# Shaping a nanobody against a fimbrial protein

A tryptophan in a loop is the most distinctive residue of this site on a fimbrial protein from Enterobacteriaceae. The site also includes strand residues, methionines and several charged side chains. The binder is a nanobody (VHH) of 124 residues.

Target sequence: MNFGKIPVADFSTTQGTAAAGHKVTKTVQVKCTGMLDENIVYSTFNADPVDSSANMMKVLGNDDVGIMIYDKWDRMVKVTGGKMDMDMGVNNGGAETNSLTFSAAPASATGARPQPGTFEAYATITLEITN

Starting nanobody: QVQLQESGGGLVQAGDSLRLSCAASGRTSYIYILGWFRQAPGKEREFVAGIRRIDDDTHYADFVKGRFTISRDNVKNTVYLQMNSLKPEDTAVYYCAAARSSPPDLGPGDFDYWGQGTQVTVSS

This is the structural model for those sequences.
Amino acid sequence: MNFGKIPVADFSTTQGTAAAGHKVTKTVQVKCTGMLDENIVYSTFNADPVDSSANMMKVLGNDDVGIMIYDKWDRMVKVTGGKMDMDMGVNNGGAETNSLTFSAAPASATGARPQPGTFEAYATITLEITN
Amino acid sequence: QVQLQESGGGLVQAGDSLRLSCAASGRTSYIYILGWFRQAPGKEREFVAGIRRIDDDTHYADFVKGRFTISRDNVKNTVYLQMNSLKPEDTAVYYCAAARSSPPDLGPGDFDYWGQGTQVTVSS
């Protein structure tokens, strides 16, 4: 997932407000096998949060930049175990192809406009099957 | 694919309590919301309450205002509606419903599976 170049002026001076025009949407394909009819499948998002918000990921290289995560309905997702629906795929002999759609956007982590420079961040998306 | 069976409806007096149950069976693997709607004669079906299966997050219509409680039993795959302080205006057919996604604004069009309904009648 790559935001490209982001003008510093596109960052809001309001903490946690997504930089206008810089939201990126990703769809991840997943194949599940051996599911029982009563099982429920969902995804869990985990990353290092900024100190002041469970809704924003820390980035490497800039203390004033964070990353907001949104589900497919543009609801904020907690980066400390936030859960998301999976899209139901085709069931073919106990195997299902499913997808997860989410969006990410850079935002000010501190309310300051960030200094120019590169940044990157890491997250884990865990797929869970339960009853 | 999904079957929903309501039970627990009946005739009660104003101020009484009633507990509705809905058993879900069949392929429930992407049922993210279980909920209740109601429909009075000559009125449109309206949302009452919903519960998200993956985290038990609950949502209620404004007219409920603490009188009704939705809960579920994931072992039995059953959802409940506890209705307290019943009023004659609560008289309706109550429907269990299931949704394959959890959008922020839940209306009847967001629900994919429906039960047959159970009558609740509250007399003065």

All structures and binding outcomes here are computed predictions, not laboratory measurements. Residues are numbered sequentially along each chain, without an antibody numbering scheme. Each trial makes one or more replacements in the incumbent, the best design so far, and is compared with it.

## Trial 1: S101A

What follows from removing a hydroxyl in CDR3 with S101A? Predicted binding is essentially unchanged. The binder's Ser101 rests against the target's Trp73, and alanine does the same, while the binder's Arg100 settles against the target's Met88. The hydroxyl appears dispensable, since a methyl group can also lie against an indole ring. The starting design remains the incumbent.

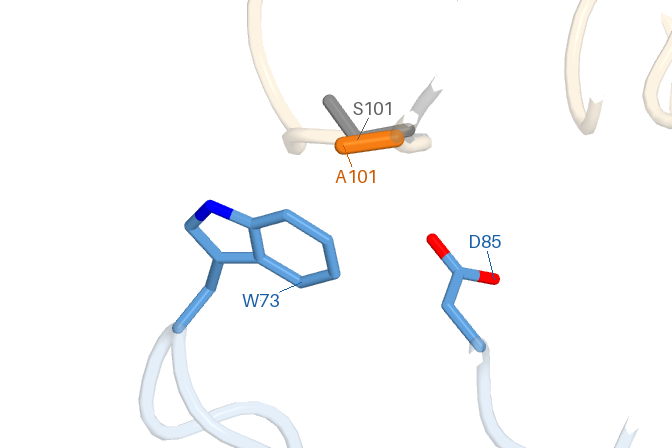
S101A is shown near the target's Trp73 and Asp85, with the old side chain gray, the new one orange and target residues blue. These views use one predicted model apiece and draw its polar contacts as dashes; the discussion ignores those that don't recur across predictions.

## Trial 2: Y32R

How does the CDR1 replacement Y32R fare? Predicted binding is much weaker. The binder's Tyr32 lies against the target's Ile40, Val41 and Asp85 and hydrogen bonds to the backbone of Val41 and Met86. The arginine variant has no reliable modelled pose, so any explanation rests on the old contacts. A flexible, charged chain probably cannot stand in for a flat ring that covers nonpolar surface while positioning a hydroxyl. Tyr32 stays.

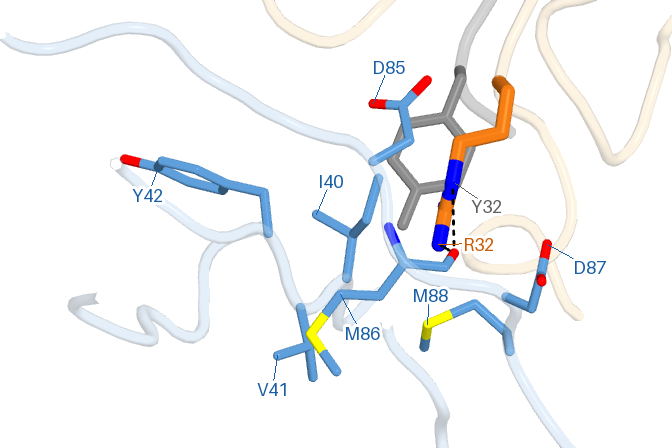
Y32R is shown with the target's Ile40, Val41, Asp85 and Met86.

## Trial 3: T28P/Y32D/R53N

What happens with T28P/Y32D/R53N, spanning CDR1 and CDR2? The variant is predicted to bind far more weakly, and its placement is uncertain. In the incumbent, Thr28 makes a backbone hydrogen bond with the target's Asp37, and Arg53 leans on the target's Ile40. Proline restricts the backbone and lacks an amide hydrogen, asparagine shortens the reach at 53, and aspartate removes the Tyr32 ring while adding negative charge near the target's Asp85. Any of these could contribute, and none is kept.

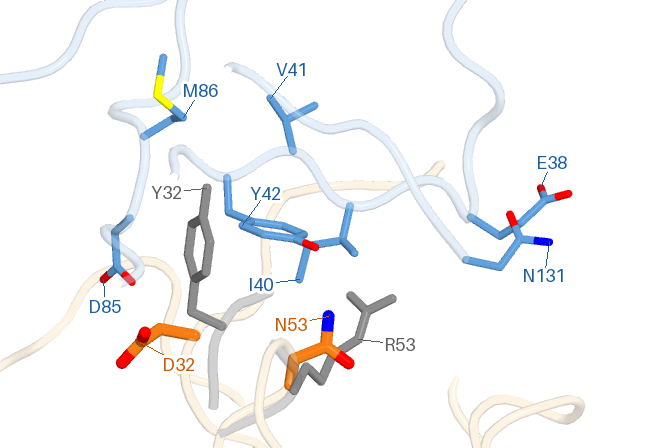
Y32D and R53N, laid onto the incumbent's pose, are shown near the target's Ile40, Val41, Asp85 and Asn131.

## Trial 4: P104R

What does P104R do in CDR3? It makes predicted binding much weaker, leaving no dependable pose. The binder's Pro104 joins Pro103 against the target's Trp73. Proline rings sit well on aromatic faces and also stiffen a loop. Arginine may forfeit both benefits, and it brings positive charge near the target's Arg75. The incumbent keeps its proline.

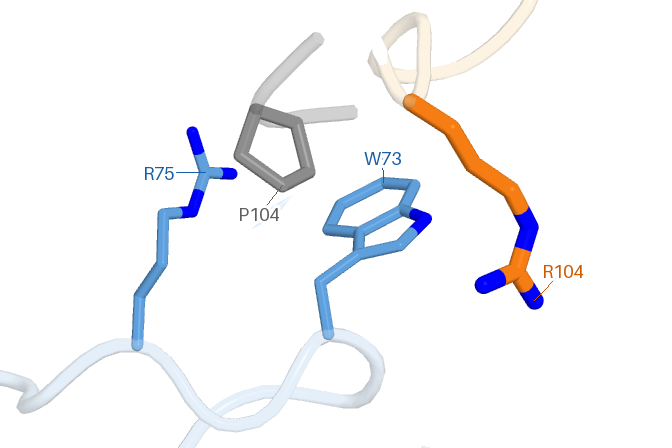
P104R, laid onto the incumbent's pose, is shown beside the target's Trp73 and Arg75.

## Trial 5: R53H

How does the design respond to R53H in CDR2? Predicted binding falls sharply, and the complex cannot be modelled with confidence. The binder's Arg53 contacts the target's Ile40, with Glu38 nearby. Histidine is shorter, more rigid and mostly neutral, so length or positive charge may matter here, although the contact with Ile40 alone hardly explains so large a loss. The replacement is dropped.

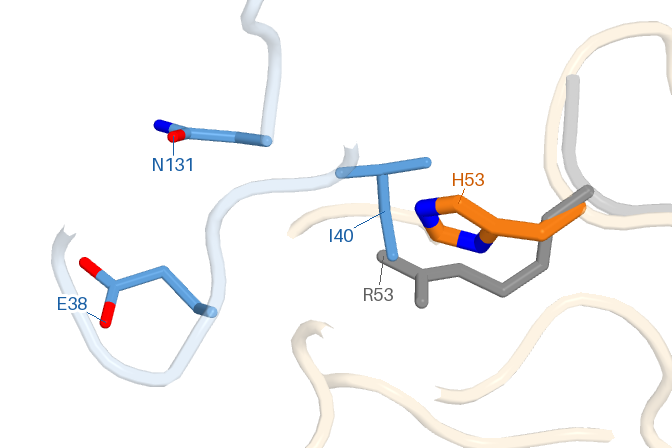
R53H is shown with the target's Glu38, Ile40 and Asn131.

## Trial 6: S29D/R100K/S102D

Where does S29D/R100K/S102D leave the design? Its predicted binding is far weaker, with no settled pose. The binder's Ser29 hydrogen bonds to the target's backbone at Leu36, Asp37 and Asn39, Ser102 hydrogen bonds to the target's Asp85, and Arg100 only grazes the target's Met88. Each new aspartate would sit near an acidic target residue, making repulsion a plausible cause, but this trial cannot separate the replacements. The incumbent stands.

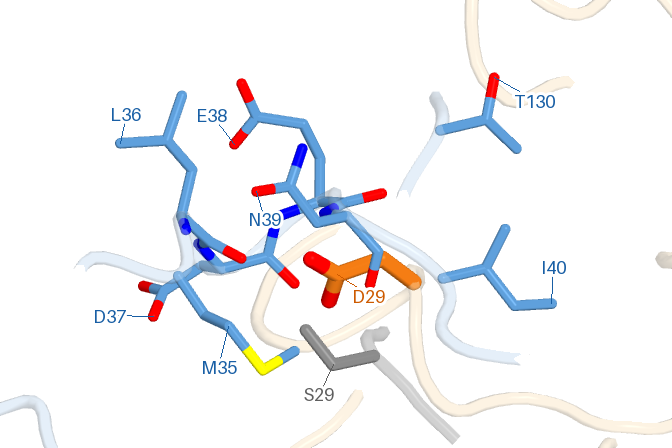
S29D, laid onto the incumbent's pose, is shown along the target's Leu36, Asp37, Glu38 and Asn39.

## Trial 7: R53K/I54T/S101G

What comes of R53K/I54T/S101G? Much weaker binding is predicted, and no trustworthy pose emerges. The binder's Ile54 nestles against the target's Ile40, Tyr42 and Lys83, a patch that the smaller, more polar threonine would probably cover less well. Glycine removes the side chain that meets the target's Trp73 and may loosen CDR3. Lysine retains the charge of the binder's Arg53 beside the target's Ile40. No single replacement can be blamed, and the set is discarded.

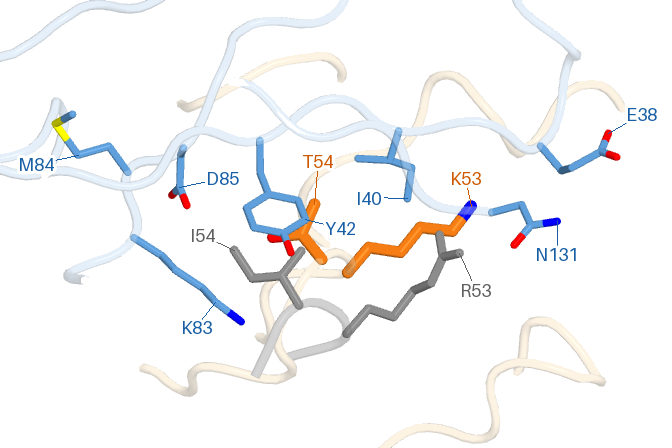
I54T and R53K are shown near the target's Ile40, Tyr42, Lys83 and Asn131.

## Trial 8: I33D/L106F/G107L

What is the effect of I33D/L106F/G107L in CDR1 and CDR3? Predicted binding is weaker, and the pose is unresolved. None of the original residues touches the target consistently, so contacts do not explain the result. A charge in place of isoleucine, or extra bulk in CDR3, might disturb how the nanobody supports its own loops. The incumbent is retained.

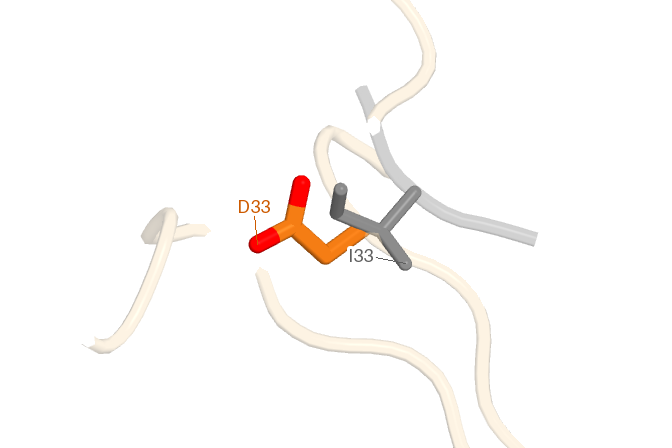
I33D is shown with no target residue close enough to be drawn.

## Trial 9: R100K

What does R100K do by itself? Predicted binding stays about level. The binder's Arg100 brushes the target's Met88, whereas lysine lies more fully against it, and the binder's Asn74 gains a hydrogen bond to the backbone of the target's Asn131. These contacts bring no clear benefit, so Arg100 remains. The result also suggests that the loss in trial 6 comes from one or both aspartates.

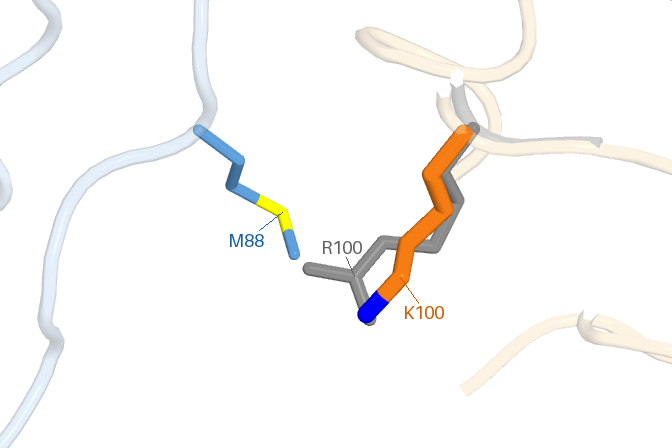
R100K is shown beside the target's Met88.

## Trial 10: Y30W/P103R/P104E

How does Y30W/P103R/P104E compare with the incumbent? Binding is predicted to be weaker, with no convincing pose. The binder's Tyr30 contacts the target's Met35, Val41, Met88 and Asn98 and hydrogen bonds to Glu96 and Asn98. Tryptophan is bulkier and lacks that hydroxyl. Meanwhile, both prolines facing the target's Trp73 give way to flexible, charged residues. Their loss would fit trial 4, though the causes remain entangled. Nothing is carried forward.

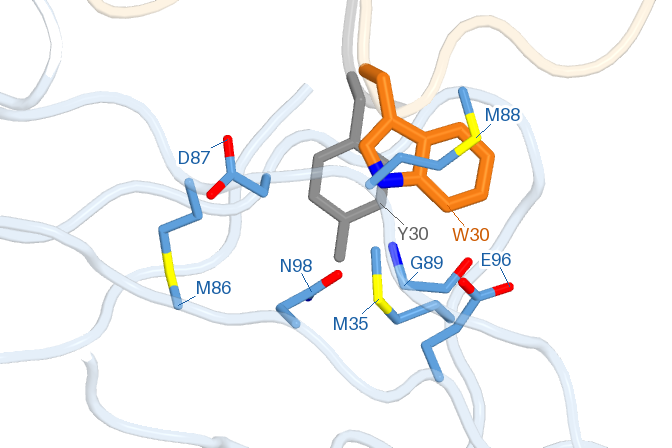
Y30W is shown among the target's Met35, Met88, Glu96 and Asn98.

## Trial 11: S29A

What follows from removing a hydroxyl in CDR1 with S29A? Predicted binding is stronger. The binder's Ser29 hydrogen bonds to the target's backbone at Leu36, Asp37 and Asn39. Alanine gives up the side-chain bonds, but its main chain pairs with that of the target's Asp37, Asn39 and Val41. The binder's Tyr30 also gains contact with the target's Asp87. A small, uncharged side chain may let the backbones align better, which would also fit the poor showing of the variant containing Asp29. S29A becomes the incumbent.

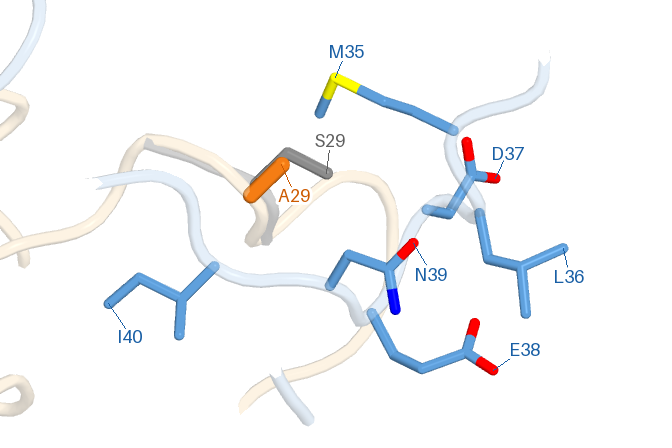
S29A is shown alongside the target's Leu36, Asp37, Glu38 and Asn39.

## Trial 12: Y30R/I31W/D57E

What does Y30R/I31W/D57E do to this incumbent? It strengthens predicted binding. The binder's Tyr30 hydrogen bonds to the target's Glu96 and Asn98, while Arg30 forms a salt bridge with Glu96. The arginine leaves the target's Met35, Val41, Asp87 and Asn98, keeps Met88, lies along Asp37 and Glu38, and hydrogen bonds to the backbone of Asn39 and Gly89. The binder's Trp31 only skims the target's Ile40 and Met88, and position 57 has no lasting contact before or after.

Neighbouring contacts shift too. The binder's Arg27 loses its salt bridge with the target's Glu96, and Thr28 and Ala29 lose their backbone bonds with the target's Asp37. In exchange, Ala29 meets the target's Glu38, Tyr32 meets its Met88, and Arg53 bonds to its Asn131 backbone. A positive side chain suits this acidic patch, but Arg30 is not tested alone, so the credit belongs to the set. All three replacements enter the incumbent.

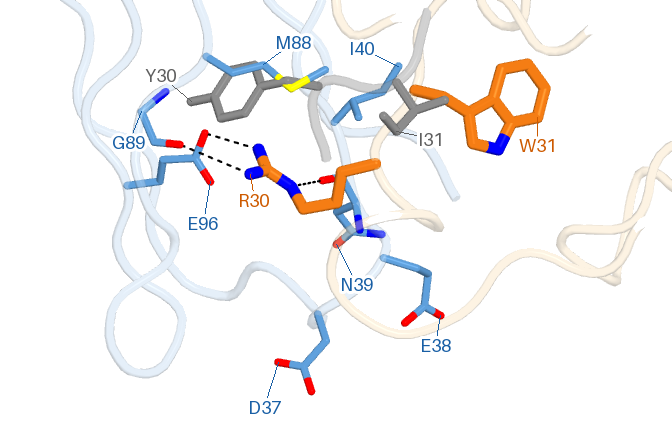
Y30R and I31W, with the old binder laid onto the new pose, are shown near the target's Asp37, Glu38, Met88 and Glu96.

## Trial 13: S102E

How does S102E in CDR3 turn out? Predicted binding is much weaker, and the variant has no credible pose. The binder's Ser102 hydrogen bonds through its backbone to the target's Arg75 and Asp85, and through its hydroxyl to Asp85. Glutamate removes that donor and puts a longer, negative side chain beside a carboxylate. Repulsion or crowding probably outweighs any attraction to Arg75, in keeping with the Asp102 variant of trial 6. Ser102 is kept.

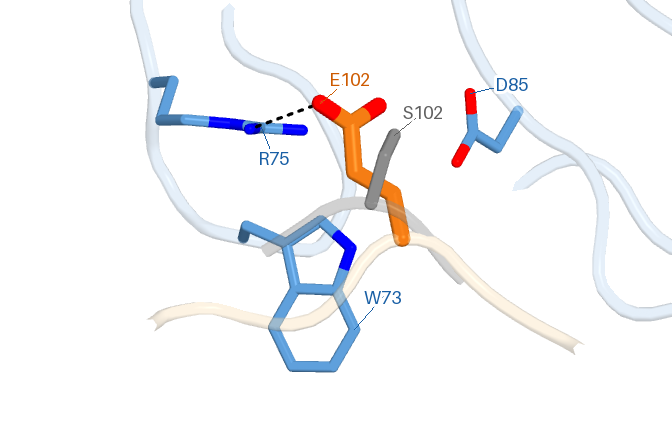
S102E is shown with the target's Trp73, Arg75 and Asp85.

## Trial 14: S101D

What about an acid one position earlier, S101D? Little changes in predicted binding. Aspartate rests on the target's Trp73, as serine does. The binder's Arg30 and Arg53 lose hydrogen bonds to the target's backbone at Gly89 and Glu38 respectively, and Pro104 loses contact with the target's Arg75, at no clear cost. Position 101 seems tolerant of small side chains of differing polarity. The incumbent keeps serine.

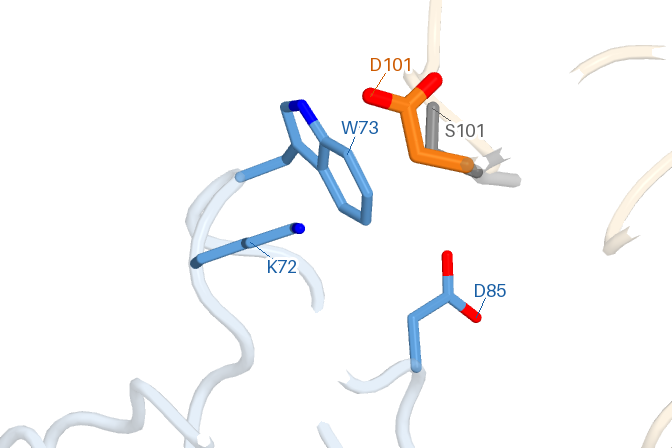
S101D is shown near the target's Lys72, Trp73 and Asp85.

## Trial 15: R53K

What does R53K do on its own? Stronger binding is predicted. The binder's Arg53 contacts the target's Ile40 and hydrogen bonds to the backbone of Glu38 and Asn131. Lysine loses the Glu38 bond, keeps the rest and also lies against Asn131. The Arg30 bond to the target's Gly89 and the Pro104 contact with its Arg75 disappear as well.

Lysine preserves the length and charge that histidine and asparagine lack, and its slimmer tip may fit better. The loss in trial 7 therefore points toward I54T or S101G, although that trial uses a different CDR1. R53K joins the incumbent.

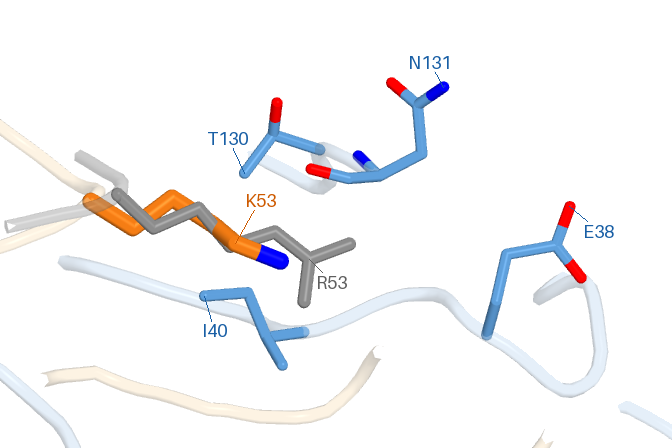
R53K is shown with the target's Glu38, Ile40, Thr130 and Asn131.

## The resulting design

The best design overall carries S29A/Y30R/I31W/R53K/D57E. Its predicted binding is much stronger than that of the starting nanobody, and the modelled interface is of moderate confidence.

Final nanobody: QVQLQESGGGLVQAGDSLRLSCAASGRTARWYILGWFRQAPGKEREFVAGIRKIDDETHYADFVKGRFTISRDNVKNTVYLQMNSLKPEDTAVYYCAAARSSPPDLGPGDFDYWGQGTQVTVSS

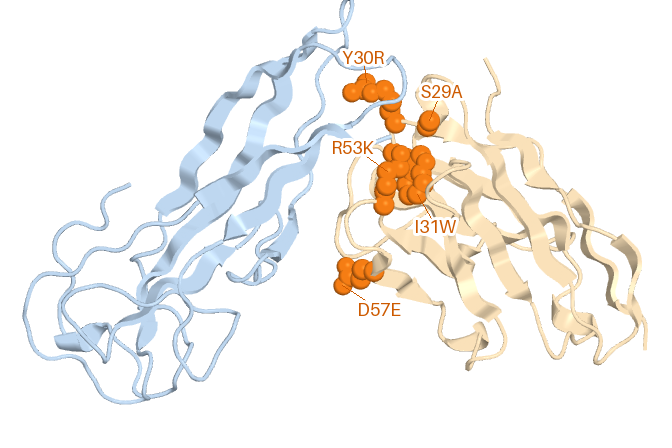
The final complex is shown with the target pale blue, the binder pale orange and the side chains that differ from the start as orange spheres.

## What this target wants from a binder

In CDR1, the predictions favor alanine at 29 beside the target's Glu38, and tyrosine at 32 to cover the target's Ile40 and Met88 while bonding to its backbone. Arginine at 30 pairs with the target's Glu96, though it is supported only together with Trp31 and Glu57.

In CDR2, they favor a long, positive side chain at 53, preferably lysine in the final setting, against the target's Ile40 and Asn131. The best design also keeps nonpolar Ile54 against the target's Tyr42, Lys83 and Met84, and Arg52, never varied, in a salt bridge with the target's Asp85.

In CDR3, they favor serine at 102 as a donor to the target's Asp85, and the prolines at 103 and 104 against its Trp73, with direct evidence for Pro104. Position 100 accepts either arginine or lysine, and 101 accepts serine, alanine or aspartate.

The predictions argue against charged residues at binder positions 32 and 104, histidine at 53 and an acid at 102. They also counsel care with loop residues that never touch the target, since replacing those can still weaken modelled binding.